# Fitting an antibody to a charged helical surface

Arginine and lysine pose a double problem for a binder: their charged tips need polar partners or water, while their long stems can pack against nonpolar groups. This largely helical site on an Asp23/Gls24 family envelope stress response protein from Nocardiopsaceae mixes both residues with glutamates and hydrophobic side chains.

Target sequence: MIVVGVRSDTVPRQRMPGVRERPDGRHVRGRDPGGNTDIPGAVIGKIAARAVGEVPGARSSRSRAARTRVSGEVVLLRLRIDVDYPLPVRRVAGAVREHVKSRVERITGKQVNHIDIEISELVR

Starting antibody Fv: VH: QVQLVQSGAEVKKPGASVKVSCKASGYNITDYEMNWMRQAPGQGLEWMGWIIQFFNITKYADKFQGRVTFTLDTSISTAYMELSRLRSDDTAVYYCARLEILMSAFDYWGQGTLVTVSS VL: DVVMTQSPLSLPVTLGQPASISCRSSQSLQFSPGIYMLHWYLQKPGQSPQLLIYKASNRASGVPDRFSGSGSGTDFTLKISRVEAEDVGVYYCMQSLNPTATFGQGTKLEIK

Structure prediction before any mutation:
Amino acid sequence: MIVVGVRSDTVPRQRMPGVRERPDGRHVRGRDPGGNTDIPGAVIGKIAARAVGEVPGARSSRSRAARTRVSGEVVLLRLRIDVDYPLPVRRVAGAVREHVKSRVERITGKQVNHIDIEISELVR
Amino acid sequence: QVQLVQSGAEVKKPGASVKVSCKASGYNITDYEMNWMRQAPGQGLEWMGWIIQFFNITKYADKFQGRVTFTLDTSISTAYMELSRLRSDDTAVYYCARLEILMSAFDYWGQGTLVTVSS
Amino acid sequence: DVVMTQSPLSLPVTLGQPASISCRSSQSLQFSPGIYMLHWYLQKPGQSPQLLIYKASNRASGVPDRFSGSGSGTDFTLKISRVEAEDVGVYYCMQSLNPTATFGQGTKLEIK
Repeated sequence: MIVVGVRSDTVPRQRMPGVRERPDGRHVRGRDPGGNTDIPGAVIGKIAARAVGEVPGARSSRSRAARTRVSGEVVLLRLRIDVDYPLPVRRVAGAVREHVKSRVERITGKQVNHIDIEISELVR
Repeated sequence: QVQLVQSGAEVKKPGASVKVSCKASGYNITDYEMNWMRQAPGQGLEWMGWIIQFFNITKYADKFQGRVTFTLDTSISTAYMELSRLRSDDTAVYYCARLEILMSAFDYWGQGTLVTVSS
Repeated sequence: DVVMTQSPLSLPVTLGQPASISCRSSQSLQFSPGIYMLHWYLQKPGQSPQLLIYKASNRASGVPDRFSGSGSGTDFTLKISRVEAEDVGVYYCMQSLNPTATFGQGTKLEIK
């Protein structure tokens, strides 16, 4: 069971591991495991944040909307979302989790193992 | 209303290339997968791949990797599929279709473009 | 690759009678509990395919109530409760669970 997280004091401090920036000569990491080129963690975060907004009653928070960790073919996500009041938070968060998993897996071909959701705001 | 209108039929010789266009109206084409399929005469549907412009990501079916290219021109809301080094078994009707985001299914299809490859 | 197998491939039906089409996948199409990435399309003669059913059991807009989809895991069924002349064409199942898409071979429904 994936539990909807309350607002977290955990501070994301640096880029997520698993997808390397390529400033050096070893940046040729490129196996194309599902037919697409390697997709940076920042792009995966962009996909996830956009996908939140595709769910009725949910929006990505203005700051730290998505954090991504990539390890091989596995993706871990942490999302900060706002939910329209008075919609049931658990139902909206469940819909967000399912849809974000669907969009990220479809586009990247990677497996989303875990989505941690923090509710940042209830918007009237 | 959403509409996908494709370019007209083409006749090509083996070894040539073909570029089929798909003009979209009624929605923003940058946000959705634009998928391409083909159907050889009397045969079933075969998926060729997709492009999603907002994320700058393409996916090609393995069979077509290296021969097919998908592009978009967002200023005229038009997607393109180019297939190179044509051979006679590329004769087919080519379709574009939009993947609807919440359904994960093709809700609108172009009318199809017949490409005939013959000597 | 996910292989999609339809049966029957040819389905002659008497007007007004029910019809049933089976689709089997080589792997589970379950995305999450109760949600399967399996869709049904109809291609009428001379036309582009049109969406009938998405996610196993949801009718697309404008699709008559006589069409229904069911199934889970790897086995799915499209049913037509009373076949009408306008239902003639080729029916395709399709999966969209992975980054690709795969169609079944098609089932040609015709009036006998």

All structures and binding outcomes here come from computation rather than experiment. Binder residues are marked HC (heavy chain) or LC (light chain), and unmarked residues belong to the target. Numbering is sequential along each chain. Each design is built on the current lead, initially the starting Fv, and compared with it.

## CDR-H2 against I107 and R50

With HC I52N and LC P99Y, design 1 is predicted to bind far less tightly. In the current lead, HC I52 rests against I107 and LC P99 against G109. The variant cannot be placed reliably, so lost hydrophobic packing and crowding by tyrosine both remain possible explanations.

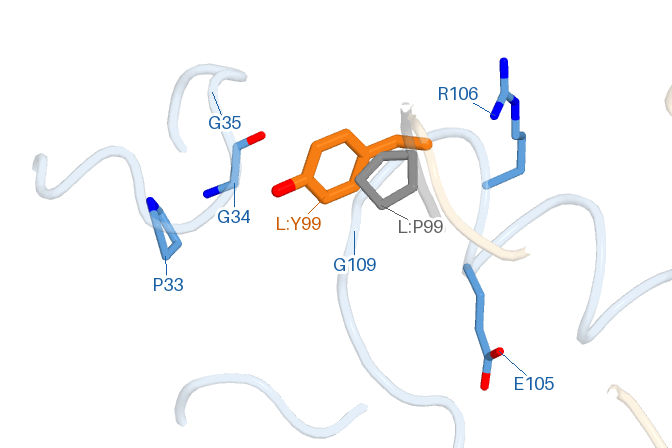
LC P99Y is overlaid on the earlier pose near E105, R106 and G109, with the old side chain gray, the new one orange and target residues blue. Dashes in these pictures mark polar contacts in a single prediction; the text goes by what most predictions agree on, which may be fewer bonds.

Taken on its own, HC I57W in design 2 strongly disfavors predicted binding. The isoleucine also leans on I107, and its replacement leaves no dependable pose. Tryptophan's double ring may be too bulky here.

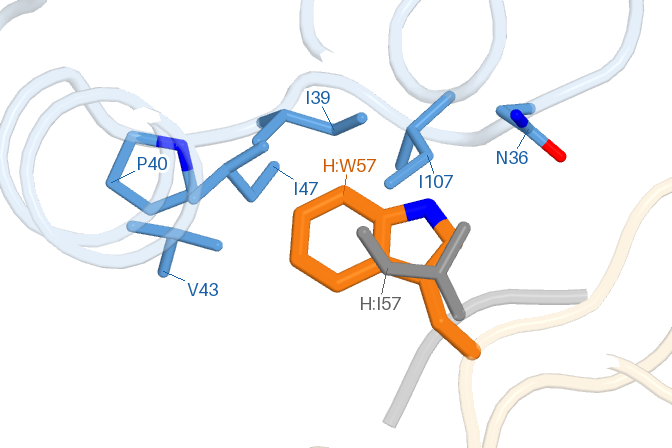
HC I57W is overlaid on the earlier pose near I39, V43, I47 and I107.

In design 3, HC F54E seems not to matter for modelled binding. Phenylalanine lies along K46 and R50, whereas glutamate keeps the R50 packing and adds a salt bridge to it. Charge pairing plausibly compensates for the missing ring. The starting Fv remains the current lead.

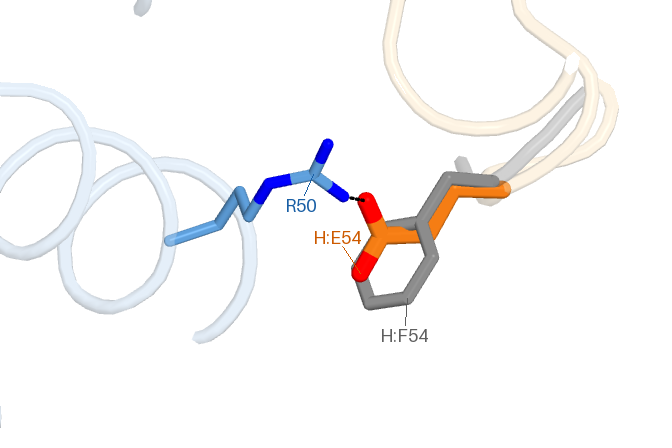
HC F54E is shown beside R50 in the new pose.

## Around R106 and the neighboring hydrophobic patch

Design 4 carries LC N98G, and predicted affinity increases. Both residues hydrogen-bond to R106 through the backbone, so the contacts alone do not explain the gain. The pose shifts, and glycine may give the loop more room or freedom to settle. This becomes the current lead.

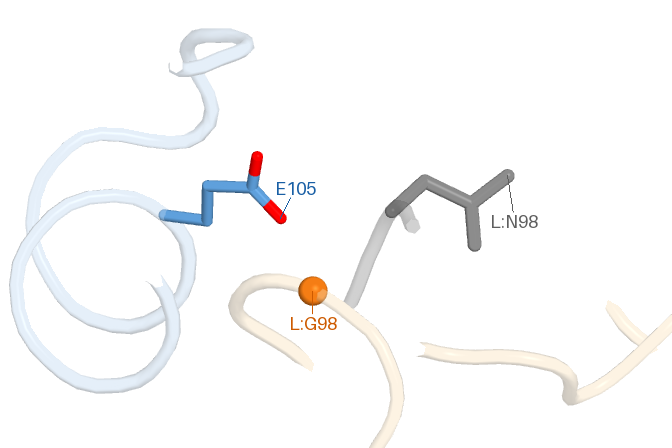
LC N98G is shown near E105.

As for HC W50F, design 5 is expected to bind much like the current lead. Tryptophan contacts I107, while the smaller ring meets R106. Elsewhere, HC N35 gains a hydrogen bond to R106 and HC I52 gains contact with I107, perhaps balancing the exchange. The edit is not kept.

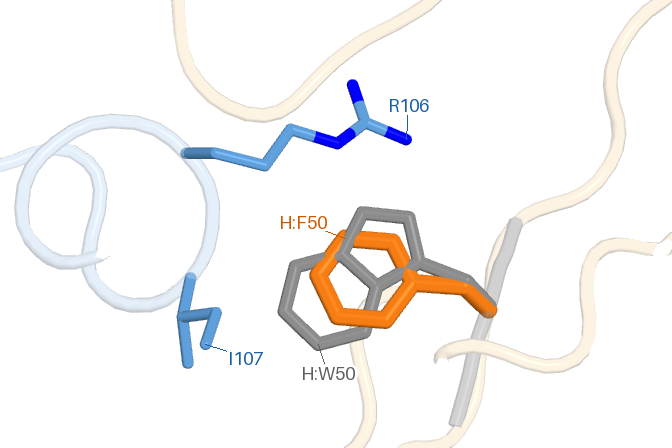
HC W50F is shown with R106 and I107 in the new pose.

With HC F55V and LC A101N, design 6 is predicted to bind more tightly. Valine retains the phenylalanine's contacts with K46 and I47 but trades R50 and I107 for V43. LC N101 hydrogen-bonds to R106, which alanine only grazed, and new hydrogen bonds link HC D31 to R103 and HC N35 to R106. Either edit or both could be responsible, and both are carried forward.

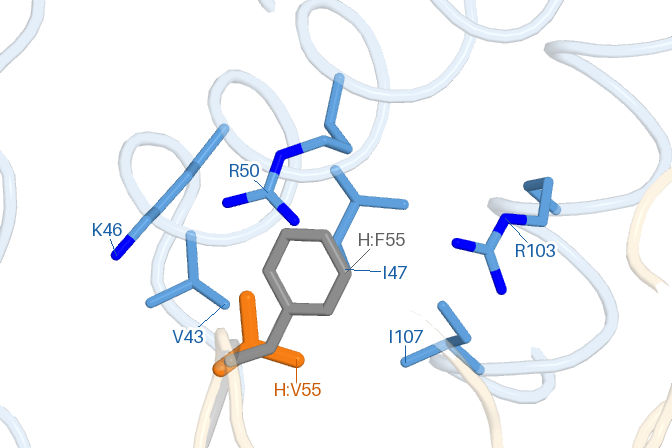
HC F55V is shown among V43, K46, I47, R50 and I107.

By itself, HC K59R in design 7 appears neutral for computed binding. Lysine only brushes the target loop from D32 to G34, while arginine hydrogen-bonds to the backbone of G34 and I107. These bonds may merely repay the cost of taking a charged group out of water. The current lead stands.

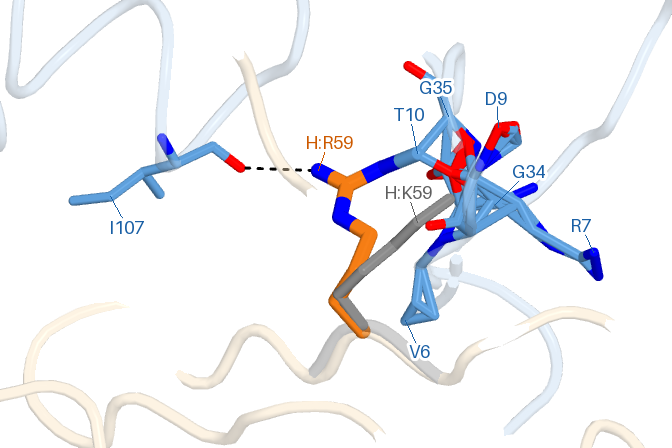
HC K59R is shown near G34, G35 and I107 in the new pose.

In design 8, HC V55F and HC I57Q together hurt predicted binding severely. The restored phenylalanine reaches R50 and I107 again but leaves V43. Glutamine still touches I107, though with a more polar side chain, while HC I52 loses I107 and HC F54 loses I47. The hydrophobic cluster seems disrupted, but neither edit can be blamed alone.

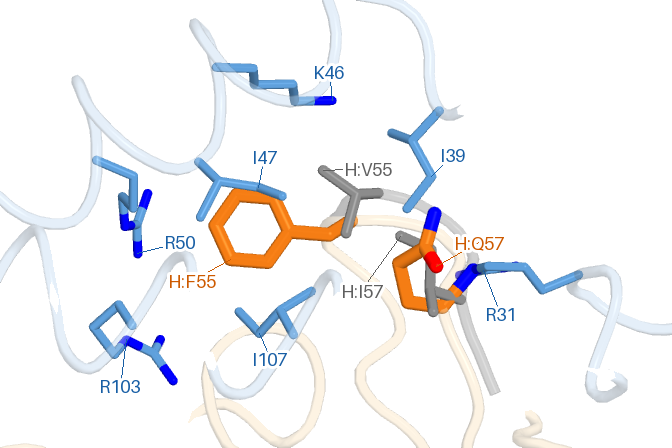
HC V55F and HC I57Q are shown with K46, I47, R50 and I107.

Design 9 combines HC W50F with LC G98E, and predicted affinity decreases. The smaller ring keeps R106 but loses I107. Glutamate finds no stable partner, and the backbone hydrogen bonds from LC positions 98 and 100 to R106 disappear. Since HC W50F is neutral in design 5, the glutamate is the likelier cause, although the backgrounds differ.

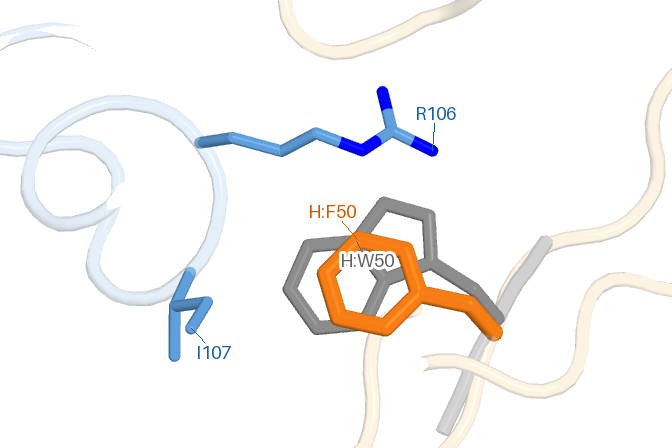
HC W50F is shown against R106 and I107 in this design's pose.

## CDR-L1 and CDR-H3 along the helix

As for LC S32T, design 10 is expected to bind about as well as the current lead. Serine's hydrogen bond to E98 gives way to threonine packing against K101, apparently an even trade. Serine stays.

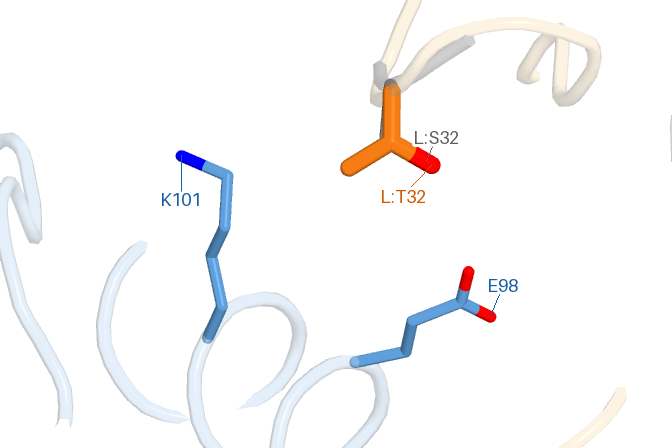
LC S32T is shown with E98 and K101 in the new pose.

With HC L99F, design 11 is predicted to bind about as tightly as the current lead. Leucine scarcely reaches R106, whereas phenylalanine lies against it. Aromatic rings often pair well with arginine, but this contact brings no clear benefit and the edit is dropped.

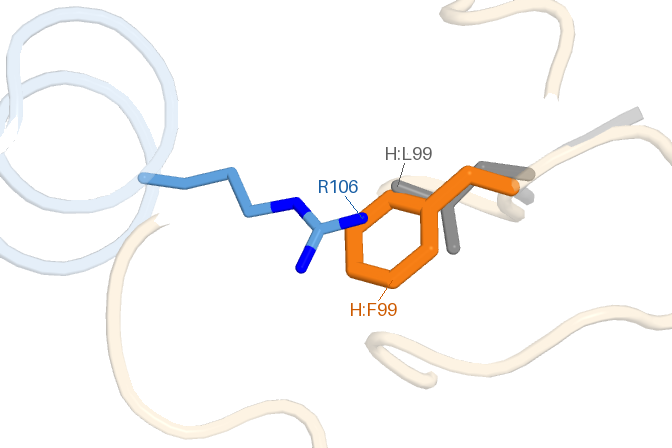
HC L99F is shown beside R106.

Taken alone, HC I101P in design 12 favors modelled binding. Proline keeps the isoleucine's contacts with E54 and R103 and gives up H99. As the pose shifts, HC E33 gains a salt bridge to R103 and HC L102 reaches E54, though some contacts go, including HC D31's backbone bond to R103. Proline's restricted backbone may hold CDR-H3 in a suitable shape. This becomes the current lead.

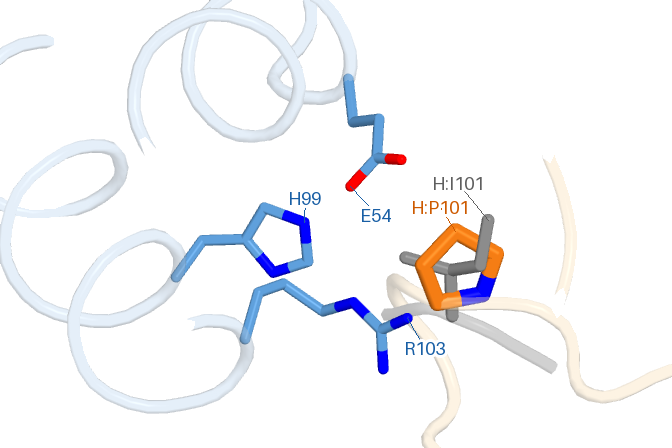
HC I101P is shown with E54, H99 and R103.

## The basic side chains and their surroundings

In design 13, HC W50Y makes little difference to predicted binding. Tryptophan covers R106 and I107, while tyrosine leaves I107, stays against R106 and hydrogen-bonds to its backbone. That bond may offset losses elsewhere, including LC G98's bond to R106. Tryptophan is retained.

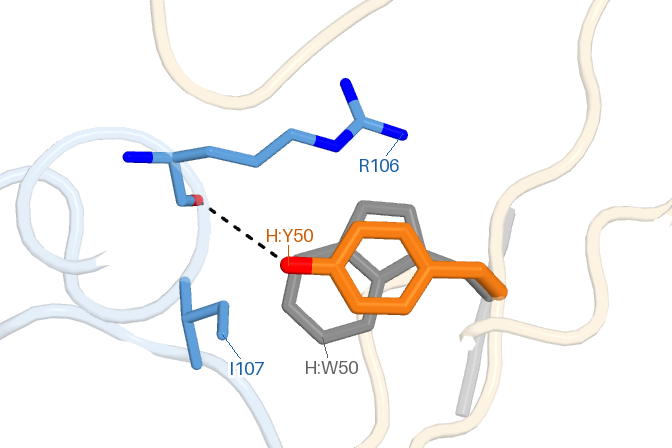
HC W50Y is shown with R106 and I107.

Design 14 places HC F54E on the current lead, and computed affinity is roughly unchanged. Glutamate preserves the packing and backbone hydrogen bond with K46, but replaces ring contacts at I47 and R50 with a salt bridge to R50. As in design 3, either chemistry seems to serve. The edit is not kept.

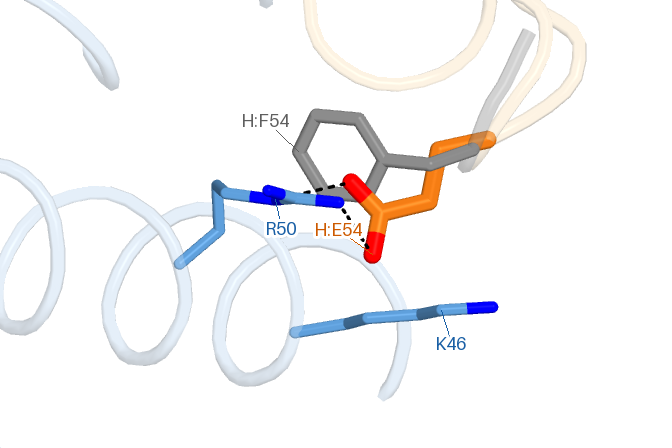
HC F54E is shown with K46 and R50 in the new pose.

As for HC E33M with HC P101N, design 15 is expected to bind far more loosely. Methionine removes the charge that pairs with R103 and R106, and asparagine replaces the rigid ring resting on E54 and R103. Either loss could matter, and no trustworthy pose emerges to help separate them.

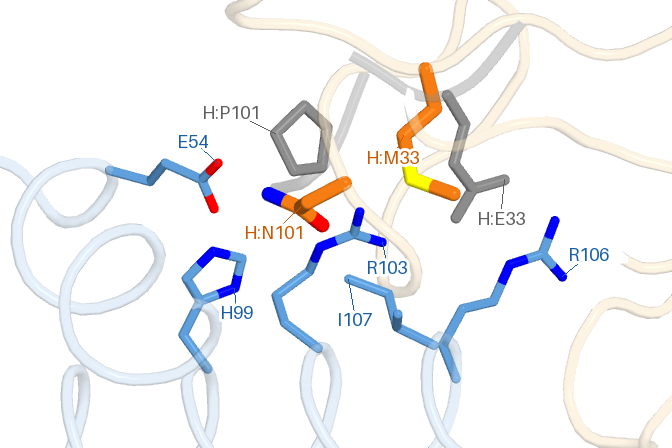
HC E33M and HC P101N are overlaid on the earlier pose near E54, R103 and R106.

With HC E33D and LC S32L, design 16 is predicted to bind about as tightly as the current lead. The shorter acid keeps the salt bridge to R103 but loses R106. Leucine exchanges serine's hydrogen bond to E98 for packing along E98 and K101, and LC S96 gains a backbone bond to R106. Gains and losses may cancel, and neither edit is carried forward.

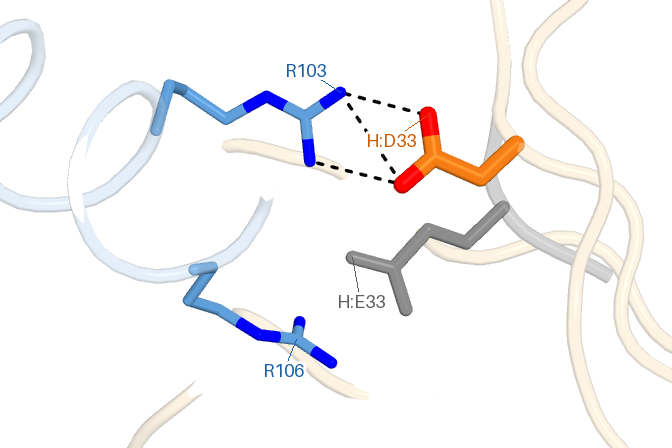
HC E33D is shown with R103 and R106.

Taken together, HC I57Y and LC P99S in design 17 appear neutral for modelled binding. Tyrosine keeps the I107 contact and adds I39, suggesting that a single ring can fit where tryptophan fares badly. Serine hydrogen-bonds to the backbone of R106, a residue that proline only skims, while LC T100 loses its own bond there. The current lead is unchanged.

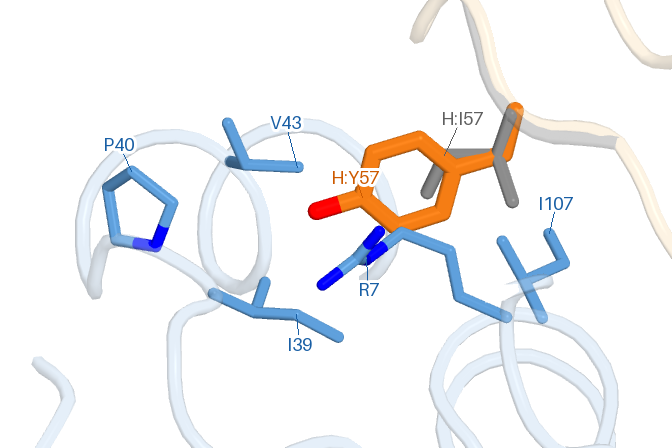
HC I57Y is shown near I39, V43 and I107 in the new pose.

## What this target wants from a binder

The best overall is design 12, which carries HC F55V, HC I101P, LC N98G and LC A101N. It is predicted to bind far better than the starting Fv, and its interface is modelled with confidence.

Final sequence: VH: QVQLVQSGAEVKKPGASVKVSCKASGYNITDYEMNWMRQAPGQGLEWMGWIIQFVNITKYADKFQGRVTFTLDTSISTAYMELSRLRSDDTAVYYCARLEPLMSAFDYWGQGTLVTVSS VL: DVVMTQSPLSLPVTLGQPASISCRSSQSLQFSPGIYMLHWYLQKPGQSPQLLIYKASNRASGVPDRFSGSGSGTDFTLKISRVEAEDVGVYYCMQSLGPTNTFGQGTKLEIK

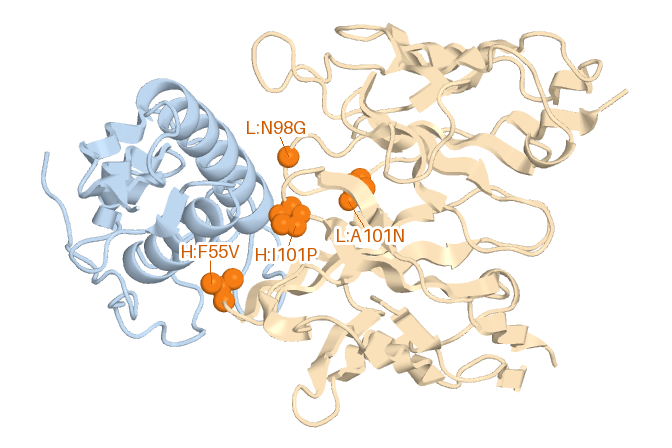
The final complex shows the target in pale blue, the binder in pale orange and the side chains that differ from the start as orange spheres.

The predictions favor a binder that meets the arginines with acids and hydrogen bonds. HC D31 pairs with R50 and HC E33 with R103 and R106, while LC G98, LC T100 and LC N101 all bond to R106. Loop shape seems to count too, since glycine at LC 98 and proline at HC 101 each improve predicted binding without adding a contact of their own.

Over V43, I47 and I107, the favored arrangement uses compact hydrophobic side chains: isoleucine at HC 52 and HC 57, and valine at HC 55, whose predicted benefit is seen only together with LC N101. Along the helix, HC L102 covers E54 and H99, and LC F31 covers E98, K101 and S102, though neither is varied. There is latitude for different aromatics at HC 50, a ring or an acid at HC 54, and a hydrogen bond or packing at LC 32.

The predictions argue against tryptophan at HC 57. Paired edits also counsel caution, less conclusively, about polar amides facing I107, phenylalanine at HC 55, glutamate at LC 98, tyrosine at LC 99, and removing the HC 33 acid together with the HC 101 proline. As HC K59R and HC L99F show, an extra contact alone need not raise predicted affinity.